Researcher: The target is the flagellar protein FliL from Rhodospirillales, possibly only one domain of it, and the binder is a 65-residue minibinder.
Target sequence: MRLNNRIRTGVTAILMLFLLAGATSVQASEPPAGGSYLDMGQTVVQMSGTNECGIRNLAVSYQLEYSNPSNAAYLTANKPKVQSIVFGALSDYFATHDSYTFDAVRALLDAEIREAFGADIVASVVVTQLSQFGQ
Starting binder: MSPEEREKAELIRLIYEAARELNRKIEAKGVDARVEKAPSAELRRLPVPILRQILQPLQQMIAAV

The two are predicted to dock like this:
């Protein structure tokens, strides 16, 4: 019997789940009817050092609220910078914490992104989903 | 309650139901994973089209698992 066969099948299915969730970007059909939100997709960070039984990962799905429509193009052009800031902030957080709450993640992202871009450009950060999975 | 607020409430209910069903199927397959959705107060901040975009992949994934 092959070891980890159920784990490999499950990891593949979960990765497809995360890719589908991340692929629900607004770039294919983004009507302005929803107002001032930019879909940032998912950022995945390792929670290593927080679980002695193995490495766990956290995928964070989030949106940026902007108050001025003219900022949509600016934020879109800076998606990689936002994603880099989020990855760094979450990585630093899990270097010193072995757990999280939904609000702690939301507050961290909100503070870091608004500090980097200004509250006049990013009005808030909305975290829509947290997905936790093992390797 | 306005029609928009009623539609948001229904979409949020469907999102939570889909997330619970997805987690149930993931657990039944023995997969070490879990999906957690935002509190309803946070989801209500999102416009209806974005809530639909959140729901659709969950329903597709439930059908695939």
């Amino acid at each position: 019997m092959r070891l980890n066969n159920r784990i490999r099948t499950g990891v593949t299915a979960i990765l497809m789940l995360f890719l589908l969730a991340g692929a629900t970007s607004v770039q294919a059909s983004e009507p302005p009817a929803g107002g001032s939100y930019l879909d940032m997709g998912q950022t995945v960070v390792q929670m290593s050092g927080t679980n002695e039984c193995g490495i766990r990962n956290l995928a964070v799905s989030y949106q940026l609220e902007y108050s001025n429509p003219s900022n949509a193009a600016y934020l879109t052009a800076n998606k990689p910078k936002v994603q880099s800031i989020v990855f760094g902030a979450l990585s630093d957080y899990f270097a010193t914490h072995d757990s999280y709450t939904f609000d702690a993640v939301r507050a961290l992202l909100d503070a870091e992104i608004r500090e980097a871009f200004g509250a006049d450009i990013v009005a808030s950060v909305v975290v829509t989903q947290l997905s936790q999975f093992g390797q | 309650m306005s029609p928009e607020e009623r539609e948001k409430a229904e979409l949020i209910r469907l999102i939570y139901e889909a997330a619970r069903e997805l987690n149930r199927k993931i657990e039944a397959k023995g997969v070490d994973a879990r999906v957690e959705k935002a509190p309803s107060a946070e989801l209500r901040r999102l416009p209806v089209p974005i809530l639909r975009q959140i729901l659709q992949p969950l329903q597709q994934m439930i059908a695939a698992v």
Every structure and every binding effect discussed here is computed; none has been measured.

Researcher: Take the starting design as the parent. How would you rate R45M/Q53M for affinity? Position 45 is in the binder's second helix, 53 in its third.

Modeller: Negative, most likely, and by a large margin. In the parent, binder Arg45 forms a salt bridge with target Glu65, a hydrogen bond to target Ser124 and, through its own backbone, another to target Tyr37. Met45 only grazes Tyr37. Methionine has no charge to offer Glu65, which probably hurts. Residue 53 makes only slight contact either way, but the mutations are not separated, so the blame stays shared.

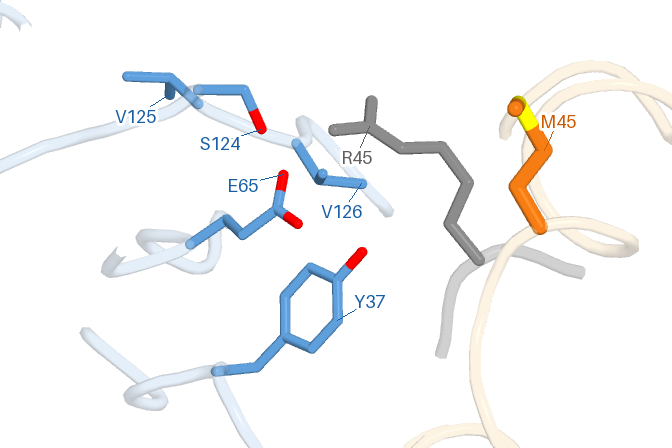
R45M, with the old side chain in gray, the new one in orange and target residues including Tyr37, Glu65 and Ser124 in blue. Throughout, dashed lines are the polar contacts of just the one model drawn; the text counts only contacts that most of the models share.

Researcher: The parent is still the starting design, then. What does E36F/E42D do to binding? Glu36 is on the binder's strand, Glu42 in helix 2.

Modeller: It is predicted to impair binding badly. Parent Glu36 lies against target Phe102 and Leu130 and shares a backbone-to-backbone hydrogen bond with Leu130. Glu42 has only light contact with target Arg106 and Val126. The model cannot place the double mutant reliably, so its new contacts are unknown and the loss can't be pinned on either mutation.

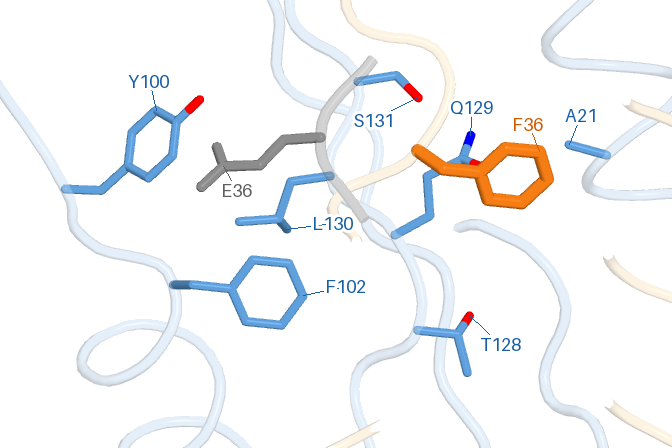
E36F, laid onto the earlier design's pose, near target Phe102 and Leu130.

Researcher: And P57R, in helix 3, against the same parent: is binding increased, decreased or unchanged?

Modeller: Increased, by prediction, and plainly so. Pro57 has only marginal contact with target Thr24. The Arg57 side chain hydrogen-bonds to the backbone of Thr24 and forms a salt bridge with target Asp39. A polar side chain that reaches Thr24 probably serves better here than proline. Arg57 is carried forward, and this design becomes the parent.

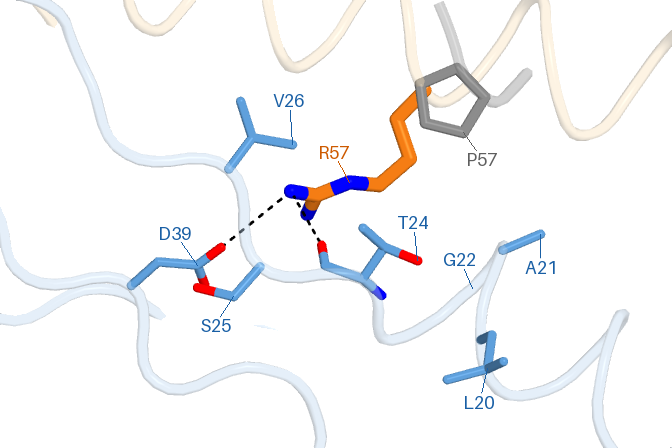
P57R, beside target Thr24 and Asp39.

Researcher: On that new parent, evaluate V35I/L46Y. Val35 is on the strand, Leu46 in the loop after helix 2.

Modeller: Predicted affinity decreases sharply. Ile35 still rests against target Gln129, as Val35 does. Leu46 touches both Tyr37 and Val126 of the target; Tyr46 keeps Val126 and gains a side-chain hydrogen bond to the backbone of Val127, but loses Tyr37. The binder also settles differently, and Ala38 gives up its backbone pairing with target Thr128. That lost pairing may contribute, though neither mutation can be singled out.

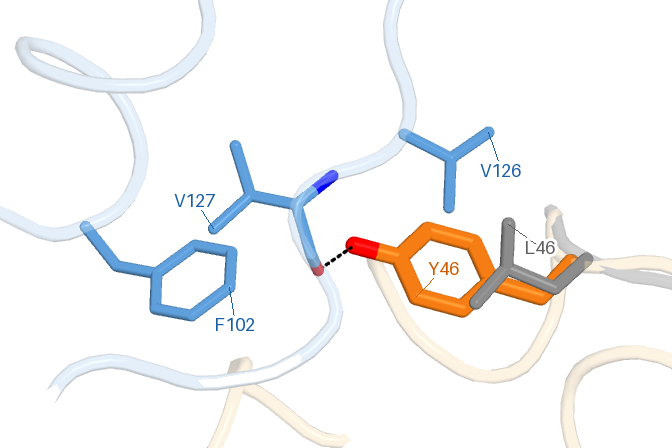
L46Y, with the old binder laid onto the new pose, near target Val126 and Val127.

Researcher: The parent keeps Val35 and Leu46, then. Does D32S/E36V improve affinity? Asp32 is in the loop before the strand.

Modeller: No, affinity is expected to drop a long way. Asp32 forms a salt bridge with target Arg56 and a backbone pair with Gly134; Ser32 keeps only the pair. Val36 keeps the backbone bond to Leu130 and adds contacts with Leu130 and Gln132. Again the binder shifts, and Ala38 loses its pairing with Thr128. Serine's lack of charge may matter at Arg56, but the two mutations are tested together.

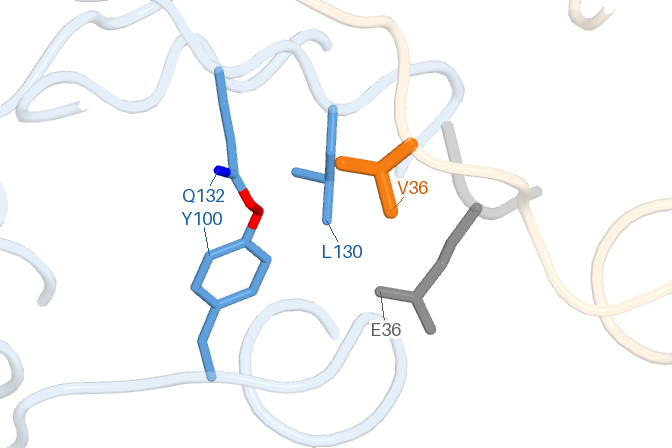
E36V, near target Leu130 and Gln132.

Researcher: Is P47K/I54Y favourable or unfavourable on the same parent? Pro47 follows Leu46 in the loop, and Ile54 is in helix 3.

Modeller: Unfavourable, the model suggests, though less severely than the previous pair. Lys47 still lies against target Tyr37, as Pro47 does. Ile54 rests on target Thr128, while Tyr54 moves to Gln129, touching it and hydrogen-bonding to it. Lys37 of the binder loses its own contacts with Gln129. Perhaps a charged lysine suits aromatic Tyr37 less well than proline, but this pair can't show that.

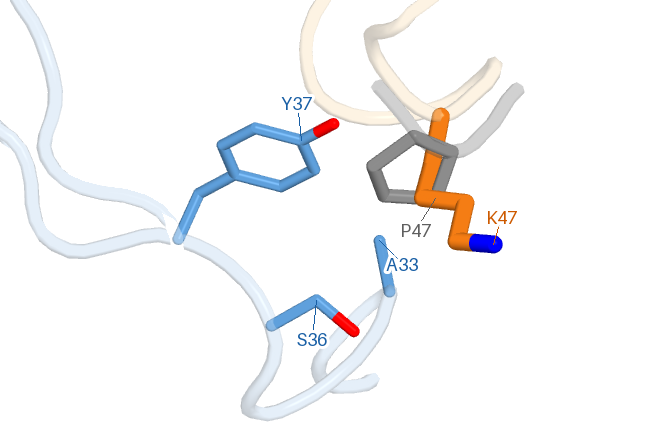
P47K, near target Tyr37 and Ser36.

Researcher: How do you rate A33N/E36M, both on the strand?

Modeller: Negative, most likely, and strongly so. Ala33 sits against target Phe133; Asn33 touches Phe133 and also Leu15. Met36 keeps the backbone bond to Leu130 and adds contact with Phe102 and Leu130. Several other binder residues gain contacts too, while Glu42 loses its packing against Arg106. More contact does not bring a better prediction, and the contacts don't explain why.

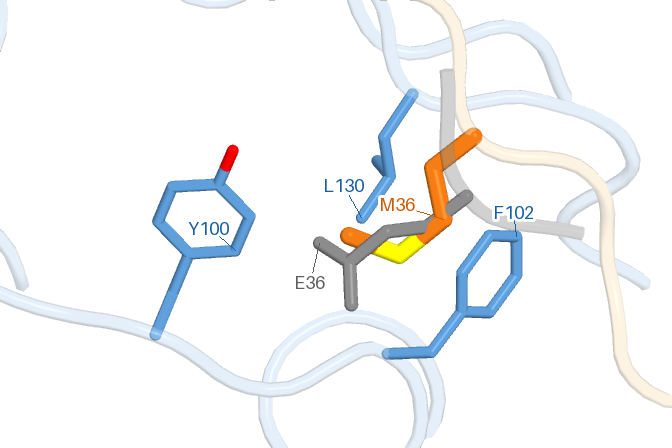
E36M, near target Phe102 and Leu130.

Researcher: Now E42D alone, still on the Arg57 parent. What does it do?

Modeller: It is predicted to leave binding unchanged. Glu42 both packs against target Arg106 and forms a salt bridge with it. Asp42 is shorter and loses the packing, but keeps the salt bridge. The retained negative charge probably makes the swap tolerable.

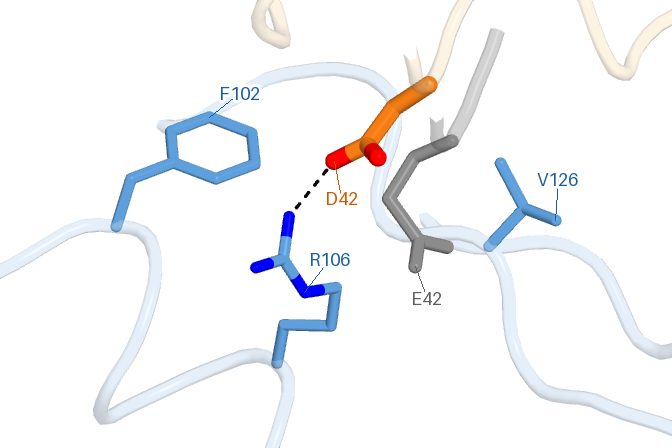
E42D, near target Arg106.

Researcher: The parent stands. And D32N alone, in the loop before the strand?

Modeller: Unchanged, as far as the model can tell. Asn32 trades the salt bridge with target Arg56 for a hydrogen bond to it, and the backbone pair with Gly134 remains. So a full charge seems unnecessary here, provided a polar contact with Arg56 survives.

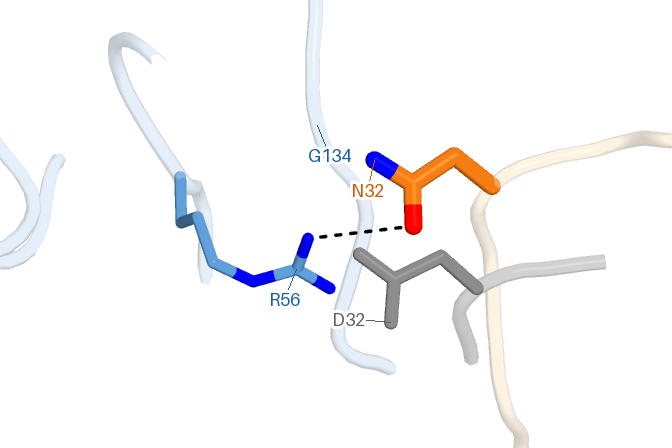
D32N, near target Arg56 and Gly134.

Researcher: Then evaluate D32S/I50E. Ile50 is in helix 3.

Modeller: Affinity decreases markedly in the prediction. Ser32 keeps the pair with target Gly134 but drops Arg56 altogether. Ile50 lies against target Tyr37 and Gln63; Glu50 hydrogen-bonds to Gln63 and no longer packs against Tyr37. A charged side chain is probably a poor exchange for a greasy one beside that aromatic ring. Still, Ser32 may share the blame.

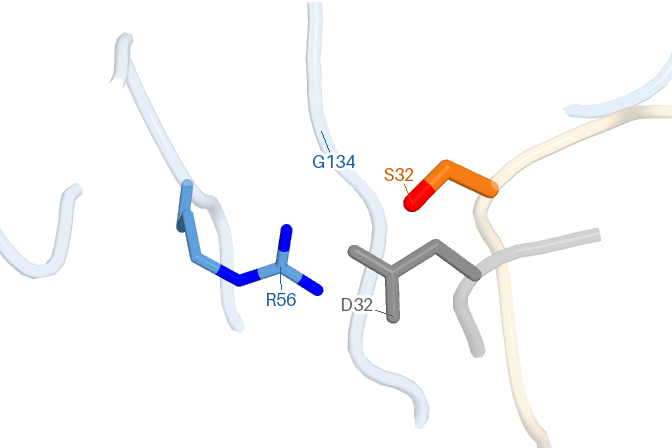
D32S, near target Arg56 and Gly134.

Researcher: Position 57 in helix 3 again: does R57S improve affinity over the parent?

Modeller: No, affinity looks steady. Ser57 still hydrogen-bonds to target Thr24 but can't form the salt bridge with Asp39. That bridge therefore seems dispensable, and it is unlikely to be the whole reason Arg57 beats Pro57. Polar contact with Thr24, or simply the absence of proline, fits both results. The parent keeps Arg57.

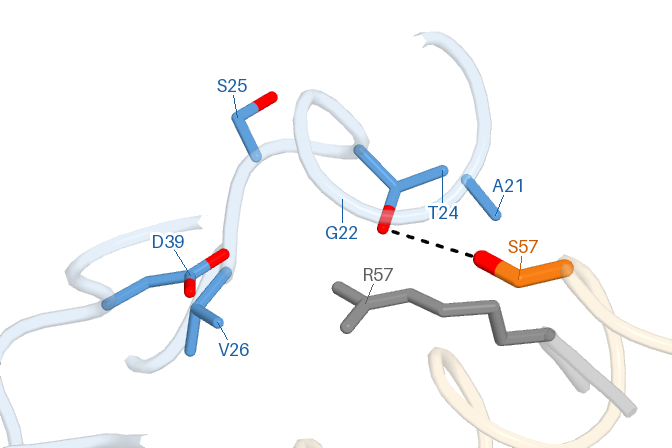
R57S, near target Thr24 and Asp39.

Researcher: Is R34S, on the strand, favourable or unfavourable?

Modeller: Neither; it is predicted to be neutral. Residue 34 meets target Gln132 through a backbone-to-backbone hydrogen bond, which serine preserves. Arg57 loses its salt bridge with target Asp39 in this model, again at no visible cost. The arginine side chain at 34 probably adds little.

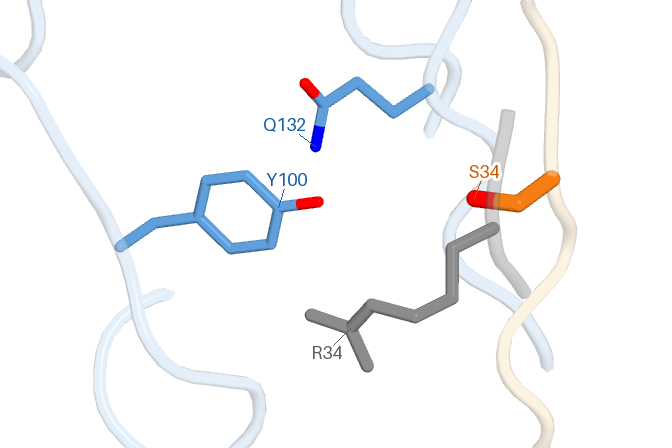
R34S, near target Gln132.

Researcher: Rate V35Q, the neighbouring strand position, tested alone.

Modeller: Negative, most likely, and heavily so. Val35 rests on target Gln129. Gln35 does the same and reaches Ser131 as well, while Ile26 and Val31 of the binder gain contacts with the target's first helix. Nothing in those contacts accounts for the drop.

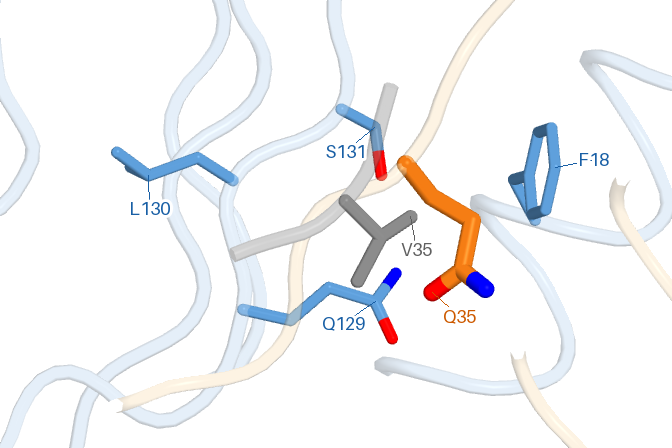
V35Q, near target Gln129 and Ser131.

Researcher: What does R34N/L46I do to the same parent?

Modeller: It is expected to impair binding, though not drastically. Asn34 keeps the backbone pair with target Gln132. Ile46 still touches Val126 but loses Tyr37, as Tyr46 does. The binder shifts, and Ala38 loses its pairing with Thr128 once more. The missing contact with Tyr37 is a plausible cause, but Asn34 is not cleared.

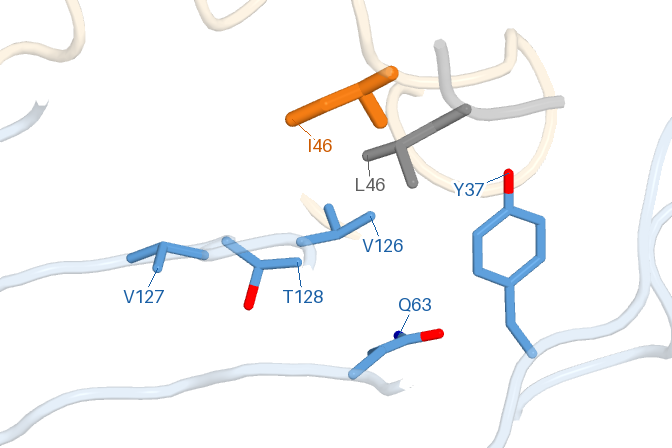
L46I, near target Tyr37 and Val126.

Researcher: Now P47K without its earlier partner. Increased, decreased or unchanged?

Modeller: Decreased, by a large predicted margin. Lys47 leaves target Tyr37 and only brushes Ser36, and Ile50 loses its contact with Tyr37 too. So lysine at 47 is harmful by itself. Proline's compact, uncharged surface probably suits the aromatic ring better.

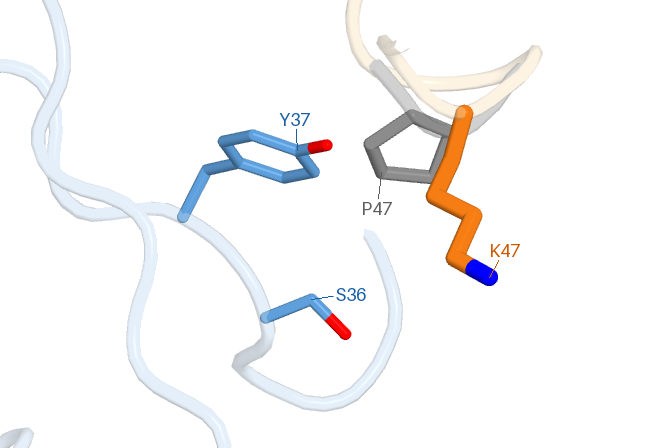
P47K alone, near target Tyr37 and Ser36.

Researcher: Evaluate A33V/L46R on the parent, one mutation on the strand and one in the loop.

Modeller: Predicted affinity decreases greatly. In the parent, Ala33 sits against target Phe133, and Leu46 against Tyr37 and Val126. The double mutant can't be placed with any confidence, so its contacts are unknown. Putting a charge where leucine meets nonpolar Val126 is a likely problem, but valine at 33 could also contribute.

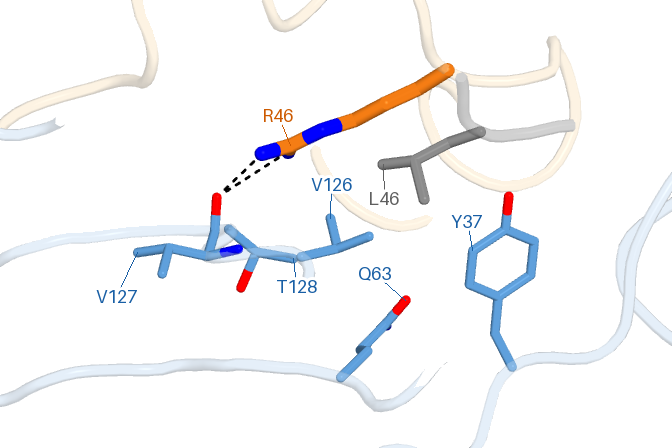
L46R, near target Tyr37 and Val126.

Researcher: Does E36A/Q53F improve on the parent? That is the strand and helix 3 again.

Modeller: No, affinity is predicted to drop, by a moderate amount. Ala36 keeps the backbone bond to target Leu130 and touches Phe102. Phe53 exchanges slight contacts with Gln27, Ala28 and Ser29 for an equally slight one with Asp39. Glu42 loses its packing on Arg106, and Arg57 its bridge to Asp39, but designs with either loss have held steady. The cause stays open.

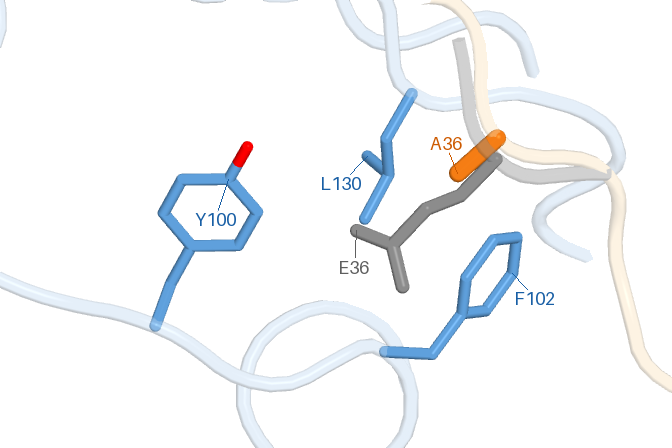
E36A, near target Phe102 and Leu130.

Researcher: And R34H/K37M, both on the strand: favourable or unfavourable?

Modeller: Favourable, the model predicts, by a clear step. His34 keeps the backbone pair with target Gln132. Lys37 both packs against target Gln129 and hydrogen-bonds to it; Met37 retains only the packing. An uncharged, flexible side chain may suit that spot better, but histidine could have a part in the gain. Both mutations are carried forward with Arg57, and this is the new parent.

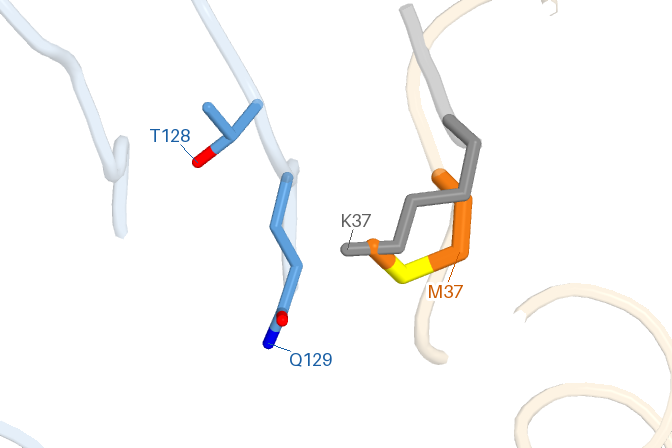
K37M, near target Gln129 and Thr128.

Researcher: On that parent, rate L46A/M61H. Met61 is near the end of helix 3.

Modeller: Negative, most likely, and by a wide margin. Ala46 has no lasting contact with the target, so both Tyr37 and Val126 lose their partner. His61 rests against target Leu17, where Met61 makes only light contact. Alanine is probably too small for position 46, though the pairing leaves histidine's effect unknown.

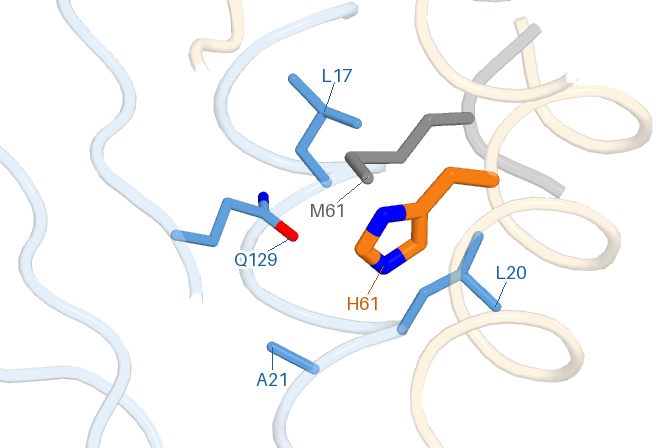
M61H, near target Leu17 and Gln129.

Researcher: So which design stands as the best?

Modeller: The one carrying P57R/R34H/K37M, predicted to bind far better than the starting design.
Final binder: MSPEEREKAELIRLIYEAARELNRKIEAKGVDAHVEMAPSAELRRLPVPILRQILQRLQQMIAAV

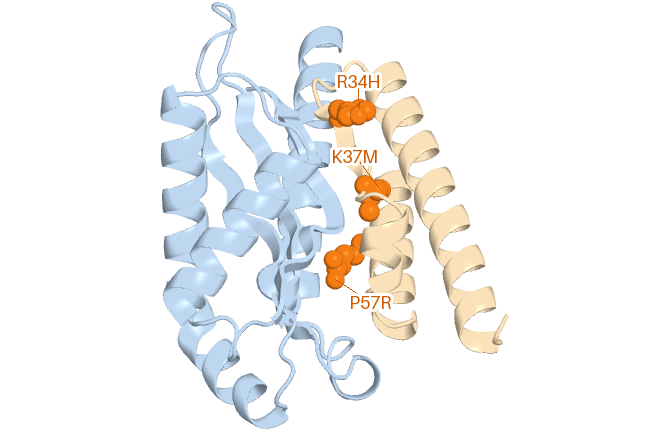
The whole final complex, with the target in pale blue, the binder in pale orange and the side chains that differ from the start as orange spheres.

Researcher: What, then, does this target want from a binder?

Modeller: First, the predictions favor a strand that pairs with the target's backbone from Gln132 to Thr128, through binder residues 34, 36 and 38. Three designs that lose the Ala38 pairing all fare worse. Side chains matter unevenly along it. Position 34 tolerates serine, and histidine appears in the best design. Position 35 should stay valine, since glutamine alone is costly. Methionine at 37 is promising, though untested by itself. Keep Glu36: phenylalanine, valine, methionine and alanine all appear in losing designs, but always with a partner. Ala33 has the same kind of support, from two losing pairs.

Second, they favor compact, nonpolar side chains around target Tyr37: Leu46, Pro47 and Ile50. Avoid lysine at 47. Every replacement tried at 46 loses, as does glutamate at 50, though none of these is tested alone.

Third, match charge and polarity at the edges. Arg45 faces Glu65 and is best kept, with the caveat that its loss is tested only in a pair. Position 42 needs a negative charge near Arg106 no longer than aspartate's. Position 32 accepts aspartate or asparagine facing Arg56; serine there appears only in losing pairs. At 57, choose arginine or serine over proline.

Finally, don't count contacts alone. Several losing designs gain them, and the best one gives up a hydrogen bond at position 37.